Engineer: The target is the lysozyme inhibitor LprI-like N-terminal domain-containing protein from Pseudomonadota.

Target sequence: MAMKLIFGLMFFTCSLCYAESSLLDVCSPEVVDSQGVYECSKKKSKEADLELNNAYRELNDKVSVDYKADPLLGDELKSHIKKSQRAWIVLRDENCAIESFVTPSGTQAFETSMNYCIARESILRVRYLRGLKF

Starting minibinder: QFSEKEQELIANVQIYNAMVQEFEKAEKKMKEKGASEKEIQKTREKQEKRLELQLKKVEEALEEVLQ

Folding the sequences together gives this model.
Amino acid sequence: MAMKLIFGLMFFTCSLCYAESSLLDVCSPEVVDSQGVYECSKKKSKEADLELNNAYRELNDKVSVDYKADPLLGDELKSHIKKSQRAWIVLRDENCAIESFVTPSGTQAFETSMNYCIARESILRVRYLRGLKF
Amino acid sequence: QFSEKEQELIANVQIYNAMVQEFEKAEKKMKEKGASEKEIQKTREKQEKRLELQLKKVEEALEEVLQ
Repeated sequence: MAMKLIFGLMFFTCSLCYAESSLLDVCSPEVVDSQGVYECSKKKSKEADLELNNAYRELNDKVSVDYKADPLLGDELKSHIKKSQRAWIVLRDENCAIESFVTPSGTQAFETSMNYCIARESILRVRYLRGLKF
Repeated sequence: QFSEKEQELIANVQIYNAMVQEFEKAEKKMKEKGASEKEIQKTREKQEKRLELQLKKVEEALEEVLQ
């Protein structure tokens, strides 16, 4: 079972190399060294954080527009949004630590695993924030 | 372009390979510091258990891709 999985993954990565021949980036499957993998995970986490900040700002701006006639109520809603976001960031970070526990702490492998998890979860949160209706 | 399931599989394979590299470095350092064969074997057993857990995550991610 492990031999067949490793063999299949090797062929899969070769096909991925061909698929990305026209546009190279730090996240190419051809990058197999631990430093390059770490740099890719860091880039993905940074991009997801930027998108999350954009979604949070967009949501606050939408509240300001939609609650223009009752700004005190809008401020109350923004307070819930802020507290929700702060609580969610703490939850995200702890859940990603759970997922990454298999990796040895204090290593680049741990940081790589954390970054991939943070990126995935942050994009899911972006979809949630952008889908809110008031 | 890779699907979200394919991206998850790739990430888990890359994490597995990074763990192997970390463990090879750690064992080399233990040998350089004069660790006994017994200490090295005990550490290897812990490392192998961690690799087994990560391999299961790879296998689960592969199953998601193949569905």

Analyst: Every structure here, and every gain, loss or tie, is computed rather than measured.

Engineer: Round 1 is R50M. In the binder's second helix, R50 hydrogen-bonds to the backbone of target F101, V102 and T103. What happens?

Analyst: Computed binding goes down sharply, so the starting design remains the reference. No reliable binding mode emerges. Methionine cannot make those bonds and apparently offers too little in exchange.

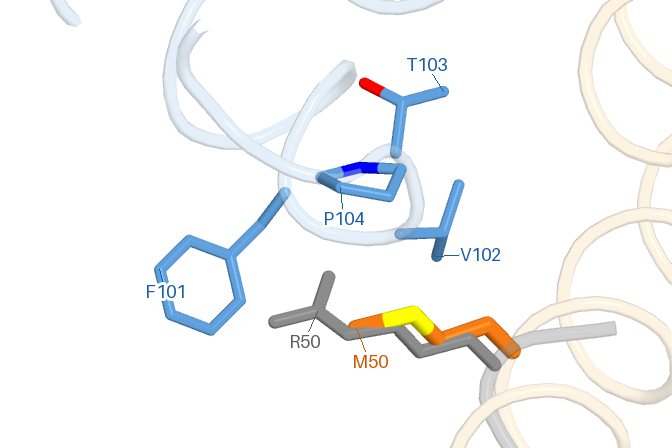
R50M beside target F101 to P104, with the old side chain gray, the new one orange and target residues blue. Each close-up shows one of several predicted models, with close polar atoms joined by dashes; the text goes by what most predictions agree on, which may be fewer bonds.

Engineer: Round 2 is E22L, in the first helix. E22 rests on target T107 and hydrogen-bonds to the Q108 backbone.

Analyst: The calculation strongly disfavors it and cannot place the binder with confidence. This site probably needs a hydrogen-bond acceptor, which leucine's side chain lacks.

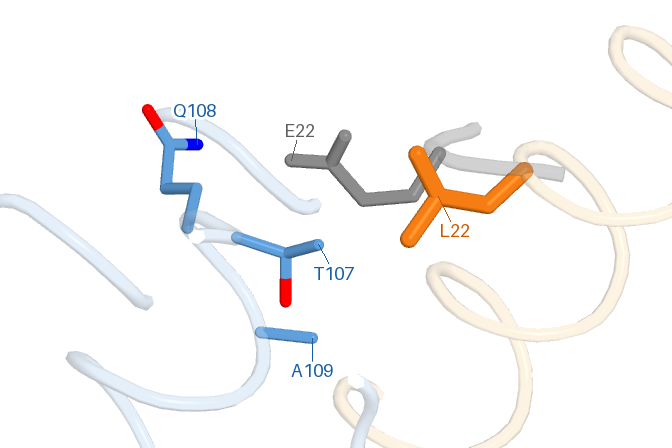
E22L with target T107, Q108 and A109.

Engineer: Round 3 is Q14M. In the same helix, Q14 touches target V37 and hydrogen-bonds to Y116.

Analyst: It scores far below the reference, with an uncertain placement. Methionine is similar in size, which suggests that the polar amide matters.

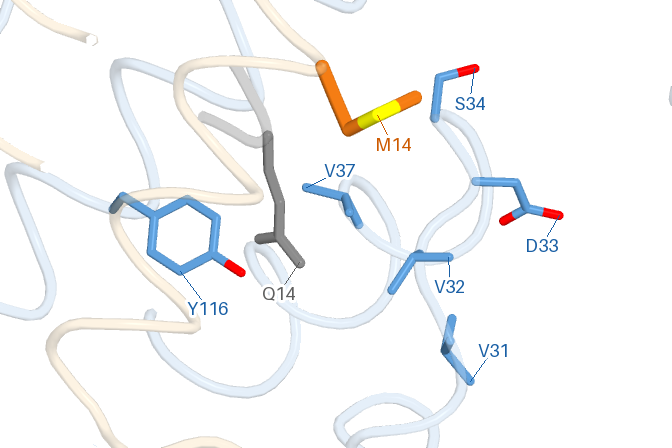
Q14M near target S34, V37 and Y116.

Engineer: What about I15F in round 4? I15 sits against target S113.

Analyst: It is predicted to destabilize the complex greatly. There is no dependable structure to inspect, but the ring may be too bulky here.

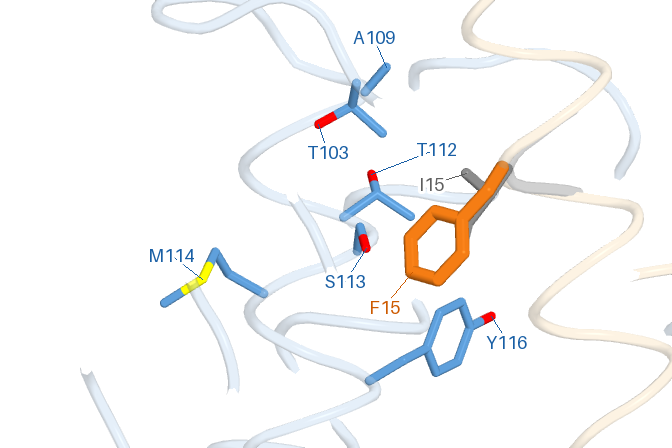
I15F overlaid on the earlier pose, near target T112, S113 and Y116.

Engineer: Round 5 is E22K, replacing the glutamate beside target T107 and Q108.

Analyst: Computed binding falls steeply, and the starting design is still the reference. The pose is unresolved. Like leucine, lysine has no side-chain acceptor for the target backbone, a plausible shared cause.

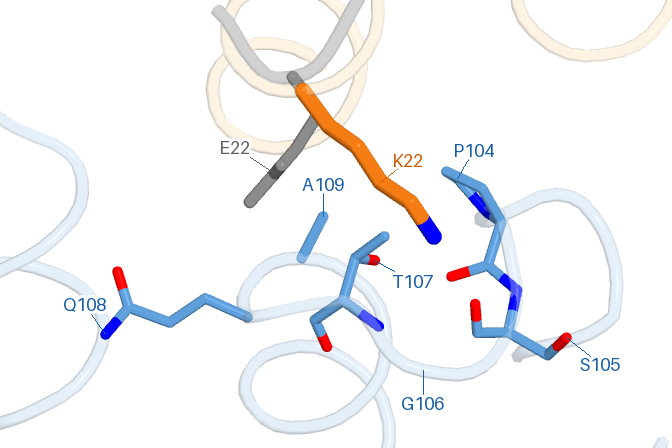
E22K overlaid on the earlier pose, beside target P104 to A109.

Engineer: Round 6 is Q7N, early in the first helix. Q7 only grazes target K44.

Analyst: This is strongly favored and becomes the reference. The binder shifts, and N7 lies against target D25 and V26, hydrogen-bonding to D25 and the backbone of L24 and V26. The shorter amide seems to suit this loop. Elsewhere, the binder's F2 backbone bonds to target D25, binder I10 meets target P29, and binder Q14 bonds to the target's S28 backbone.

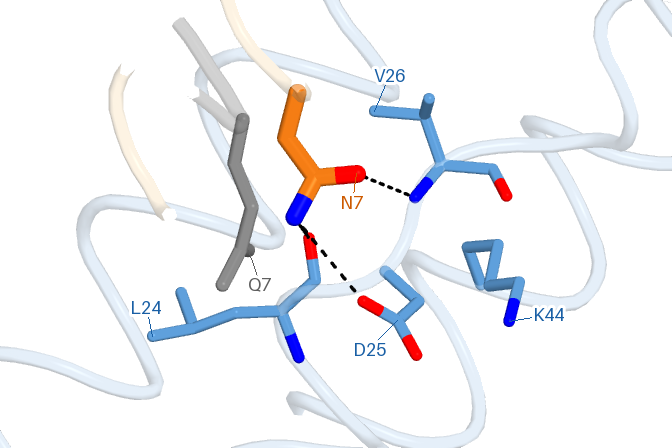
Q7N with target L24, D25, V26 and K44.

Engineer: With N7 carried forward, round 7 is A18S. Midway along the first helix, A18 touches target A109.

Analyst: It scores far lower and is dropped. Serine keeps that contact, but binder F2, N7 and Q14 each lose an interaction with the target's D25 to S28 stretch. The local contacts don't explain why.

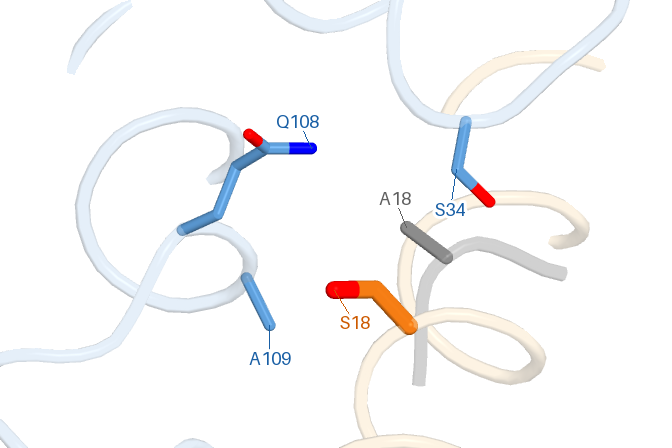
A18S with target S34, Q108 and A109.

Engineer: Round 8 is Q14F. Q14 now bonds to the backbone of target C27 and S28 as well as to Y116, and touches V37.

Analyst: The calculation heavily disfavors it and yields no trustworthy pose. A phenyl ring cannot supply those hydrogen bonds, which is the likely cost.

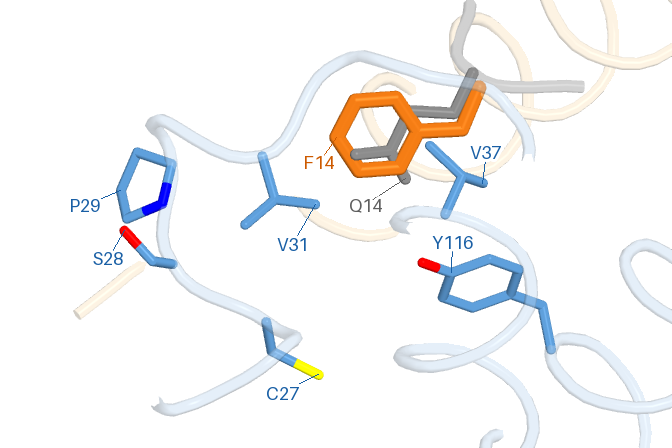
Q14F among target C27, S28, V37 and Y116.

Engineer: Round 9 is K57Y, in the second helix. K57 hydrogen-bonds to the backbone of target E99.

Analyst: Computed binding goes down, so lysine stays. Tyrosine leans on target V102 instead, apparently a poor trade for the bond.

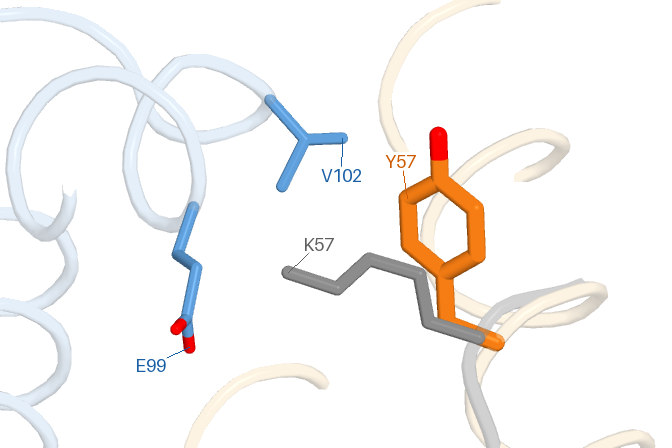
K57Y with target E99 and V102.

Engineer: Round 10 is R50Y. R50 bonds to the backbone of target F101 to T103 and also touches P104.

Analyst: It scores level with the reference, which keeps arginine. Tyrosine lies along target V102, T103 and P104, while binder F2 loses its bond to target D25 and binder Q54 leaves target V102. Ring packing may offset the lost bonds. The methionine substitution came before Q7N, so the two aren't directly comparable.

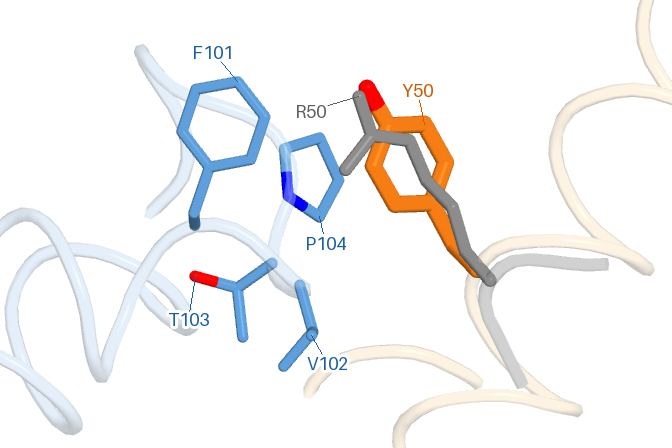
R50Y beside target F101 to P104.

Engineer: Round 11 is N7H, replacing the asparagine bonded to target L24, D25 and V26.

Analyst: It is predicted to destabilize the complex, so N7 stays. Histidine finds no lasting contact, and the bond from binder F2 to target D25 disappears. The ring probably cannot match the amide's geometry.

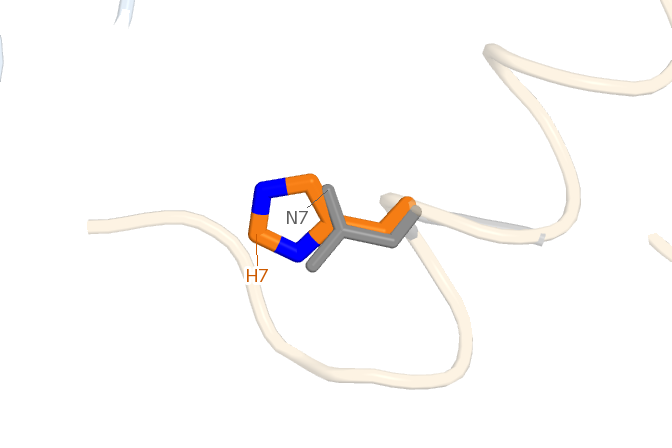
N7H with the old binder overlaid on the new pose and no target residue close enough to draw.

Engineer: Round 12 is E32K. Late in the first helix, E32 has no persistent contact with the target.

Analyst: Computed binding drops sharply, and glutamate is retained. Lysine makes no steady contact either, yet binder F2 loses its interactions with target D25 and P29, and binder N7 its packing against target V26. Charge reversal may act indirectly, but the contacts leave the cause open.

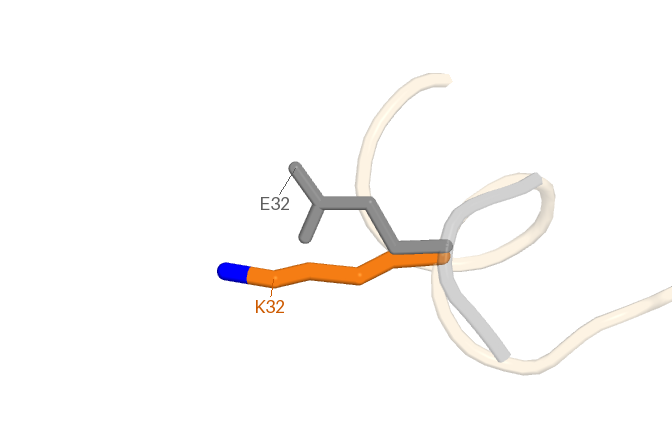
E32K, with no target residue close enough to draw.

Engineer: Round 13 is E22D. In the current reference, E22 simply rests against target T107.

Analyst: The calculation favors it, making it the new reference. Aspartate hydrogen-bonds to the backbone of target A109, so the shorter side chain seems to position its carboxylate better. Binder E8 also loses both a salt bridge to target R120 and a like-charge approach to target E99.

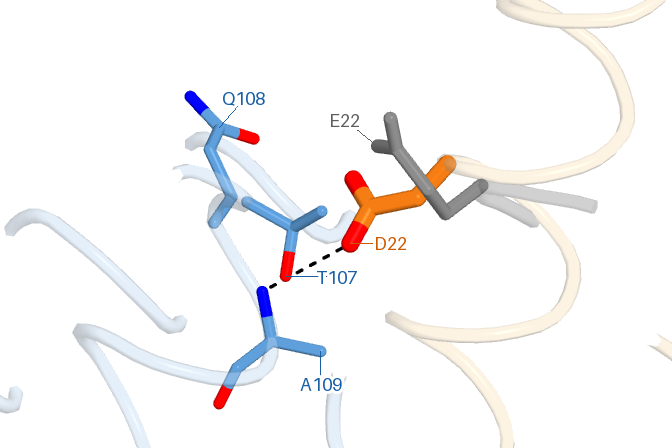
E22D with target T107, Q108 and A109.

Engineer: Round 14 is N7Y. N7 currently touches and hydrogen-bonds to target D25 and V26.

Analyst: It scores below the reference and is discarded. Tyrosine spreads over target L24, D25, V26 and Y116 without those bonds. Binder F2 loses its backbone bond, and binder E8 regains both charged neighbors. Broader packing apparently cannot replace the polar fit.

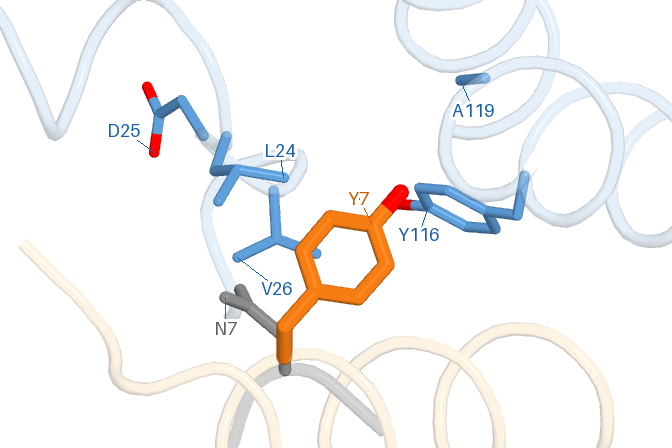
N7Y with target L24, D25, V26 and Y116.

Engineer: Round 15 is F23W. This first-helix phenylalanine sits against target P104.

Analyst: Computed binding is essentially unchanged, and F23 stays. Tryptophan holds no steady contact, while binder A18 gains one with target S34. The original ring contact may contribute little.

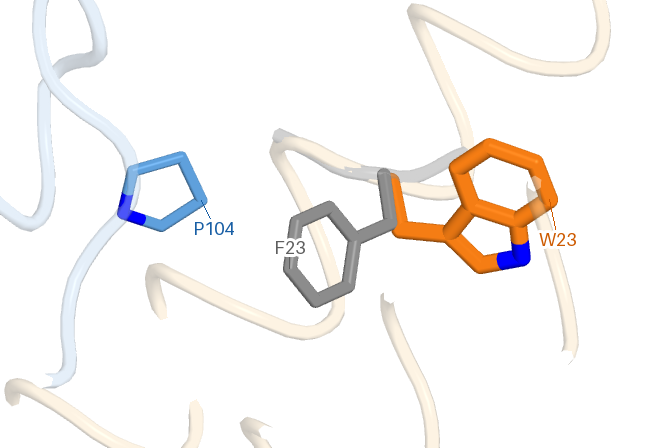
F23W beside target P104.

Engineer: Round 16 combines Q1G/F2Y/A18S. In the binder's opening loop, Q1 brushes target Y18, S21, S22 and D25, while F2 touches target P29 and makes a backbone bond to D25. Binder A18 rests on target A109.

Analyst: Computed binding goes up, and all three substitutions enter the reference. G1 bonds backbone to backbone with target E20. Y2 keeps the D25 bond and nestles among target L16, C17, A19, D25 and P29. S18 touches target S34 and A109. The wider contact may explain the gain, but no single substitution can be credited, and A18S alone was strongly disfavored in an earlier background.

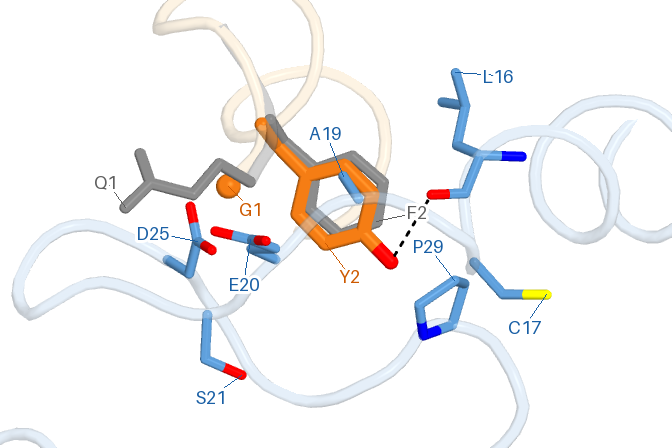
Q1G/F2Y near target L16, C17, E20, D25 and P29, with the old binder overlaid on the new pose.

Engineer: Round 17 is Q14E. Q14 still touches target V37 and bonds to Y116 and the C27 and S28 backbone.

Analyst: It scores far below the reference, so glutamine remains. Glutamate keeps V37 and Y116 but loses the backbone bonds, probably because it lacks glutamine's hydrogen-bond donor. Binder S18, M19 and Q21 also lose contacts with target S34, A109 and V32, respectively.

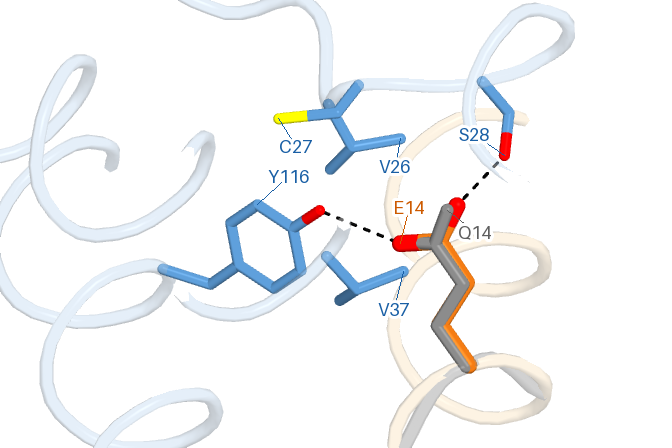
Q14E near target C27, S28, V37 and Y116, with the old binder overlaid on the new pose.

Engineer: Round 18 is L62Y. Toward the end of the second helix, L62 contacts target F12.

Analyst: The calculation finds little difference, and leucine is kept. Tyrosine has no consistent partner, suggesting that this contact is dispensable.

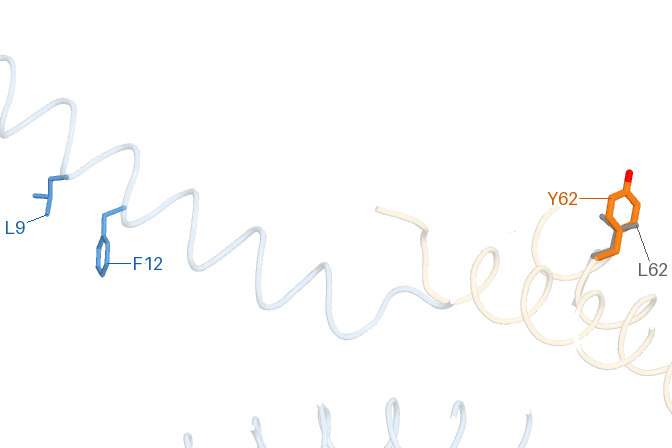
L62Y with target L9 and F12.

Engineer: Round 19 is D22Y, replacing the aspartate bonded to the backbone of target A109.

Analyst: It is predicted to destabilize the complex severely and is not kept. Tyrosine lies against target P104 and T107, and the binder shifts. Binder I10 and Q14 reach target V32 and binder V13 meets target I6, but binder Y2 and N7 lose their bonds to target D25. A bulky ring seems unable to stand in for the small carboxylate.

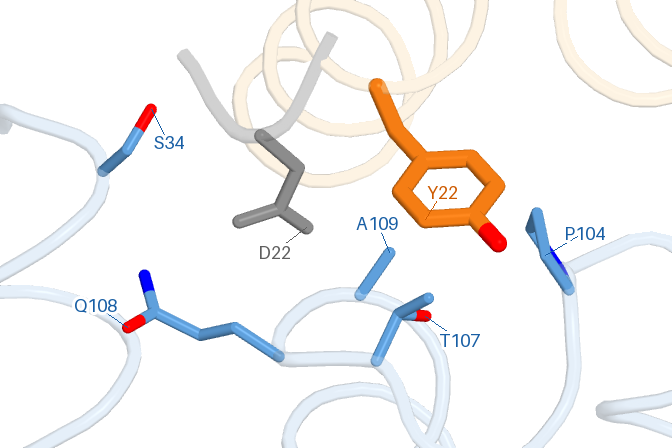
D22Y near target P104, T107 and A109.

Engineer: Which design comes out best overall?

Analyst: The round 16 reference, carrying Q1G/F2Y/Q7N/A18S/E22D. It scores far above the start, with a confidently predicted interface.

Its sequence: GYSEKENELIANVQIYNSMVQDFEKAEKKMKEKGASEKEIQKTREKQEKRLELQLKKVEEALEEVLQ

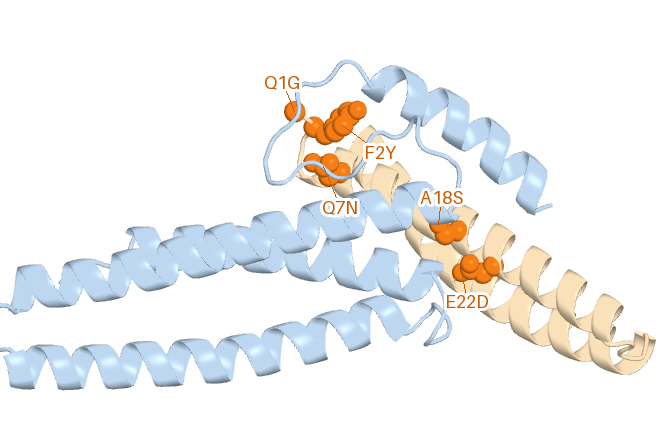
The whole final complex, with the target pale blue, the binder pale orange and side chains that differ from the start as orange spheres.

Engineer: What does this target want from a binder?

Analyst: The predictions favor polar side chains sized to reach its backbone: asparagine at binder position 7 for the target's D25 and V26 loop, glutamine at 14 for target C27 and S28, and aspartate at 22 for target A109. They prefer isoleucine to phenylalanine at 15, against target S113, and lysine to tyrosine at 57, by target E99. Binder position 50 accepts arginine's hydrogen bonds or tyrosine's packing along the target's V102 to P104 loop. Binder G1, Y2 and S18 are favored as a set, while F23W and L62Y make little difference.

The calculations argue against rings at binder positions 7, 14 and 22, methionine or glutamate at 14, and leucine or lysine at 22. They also disfavor R50M in the starting design, A18S alone, and E32K, even though that position makes no steady contact with the target.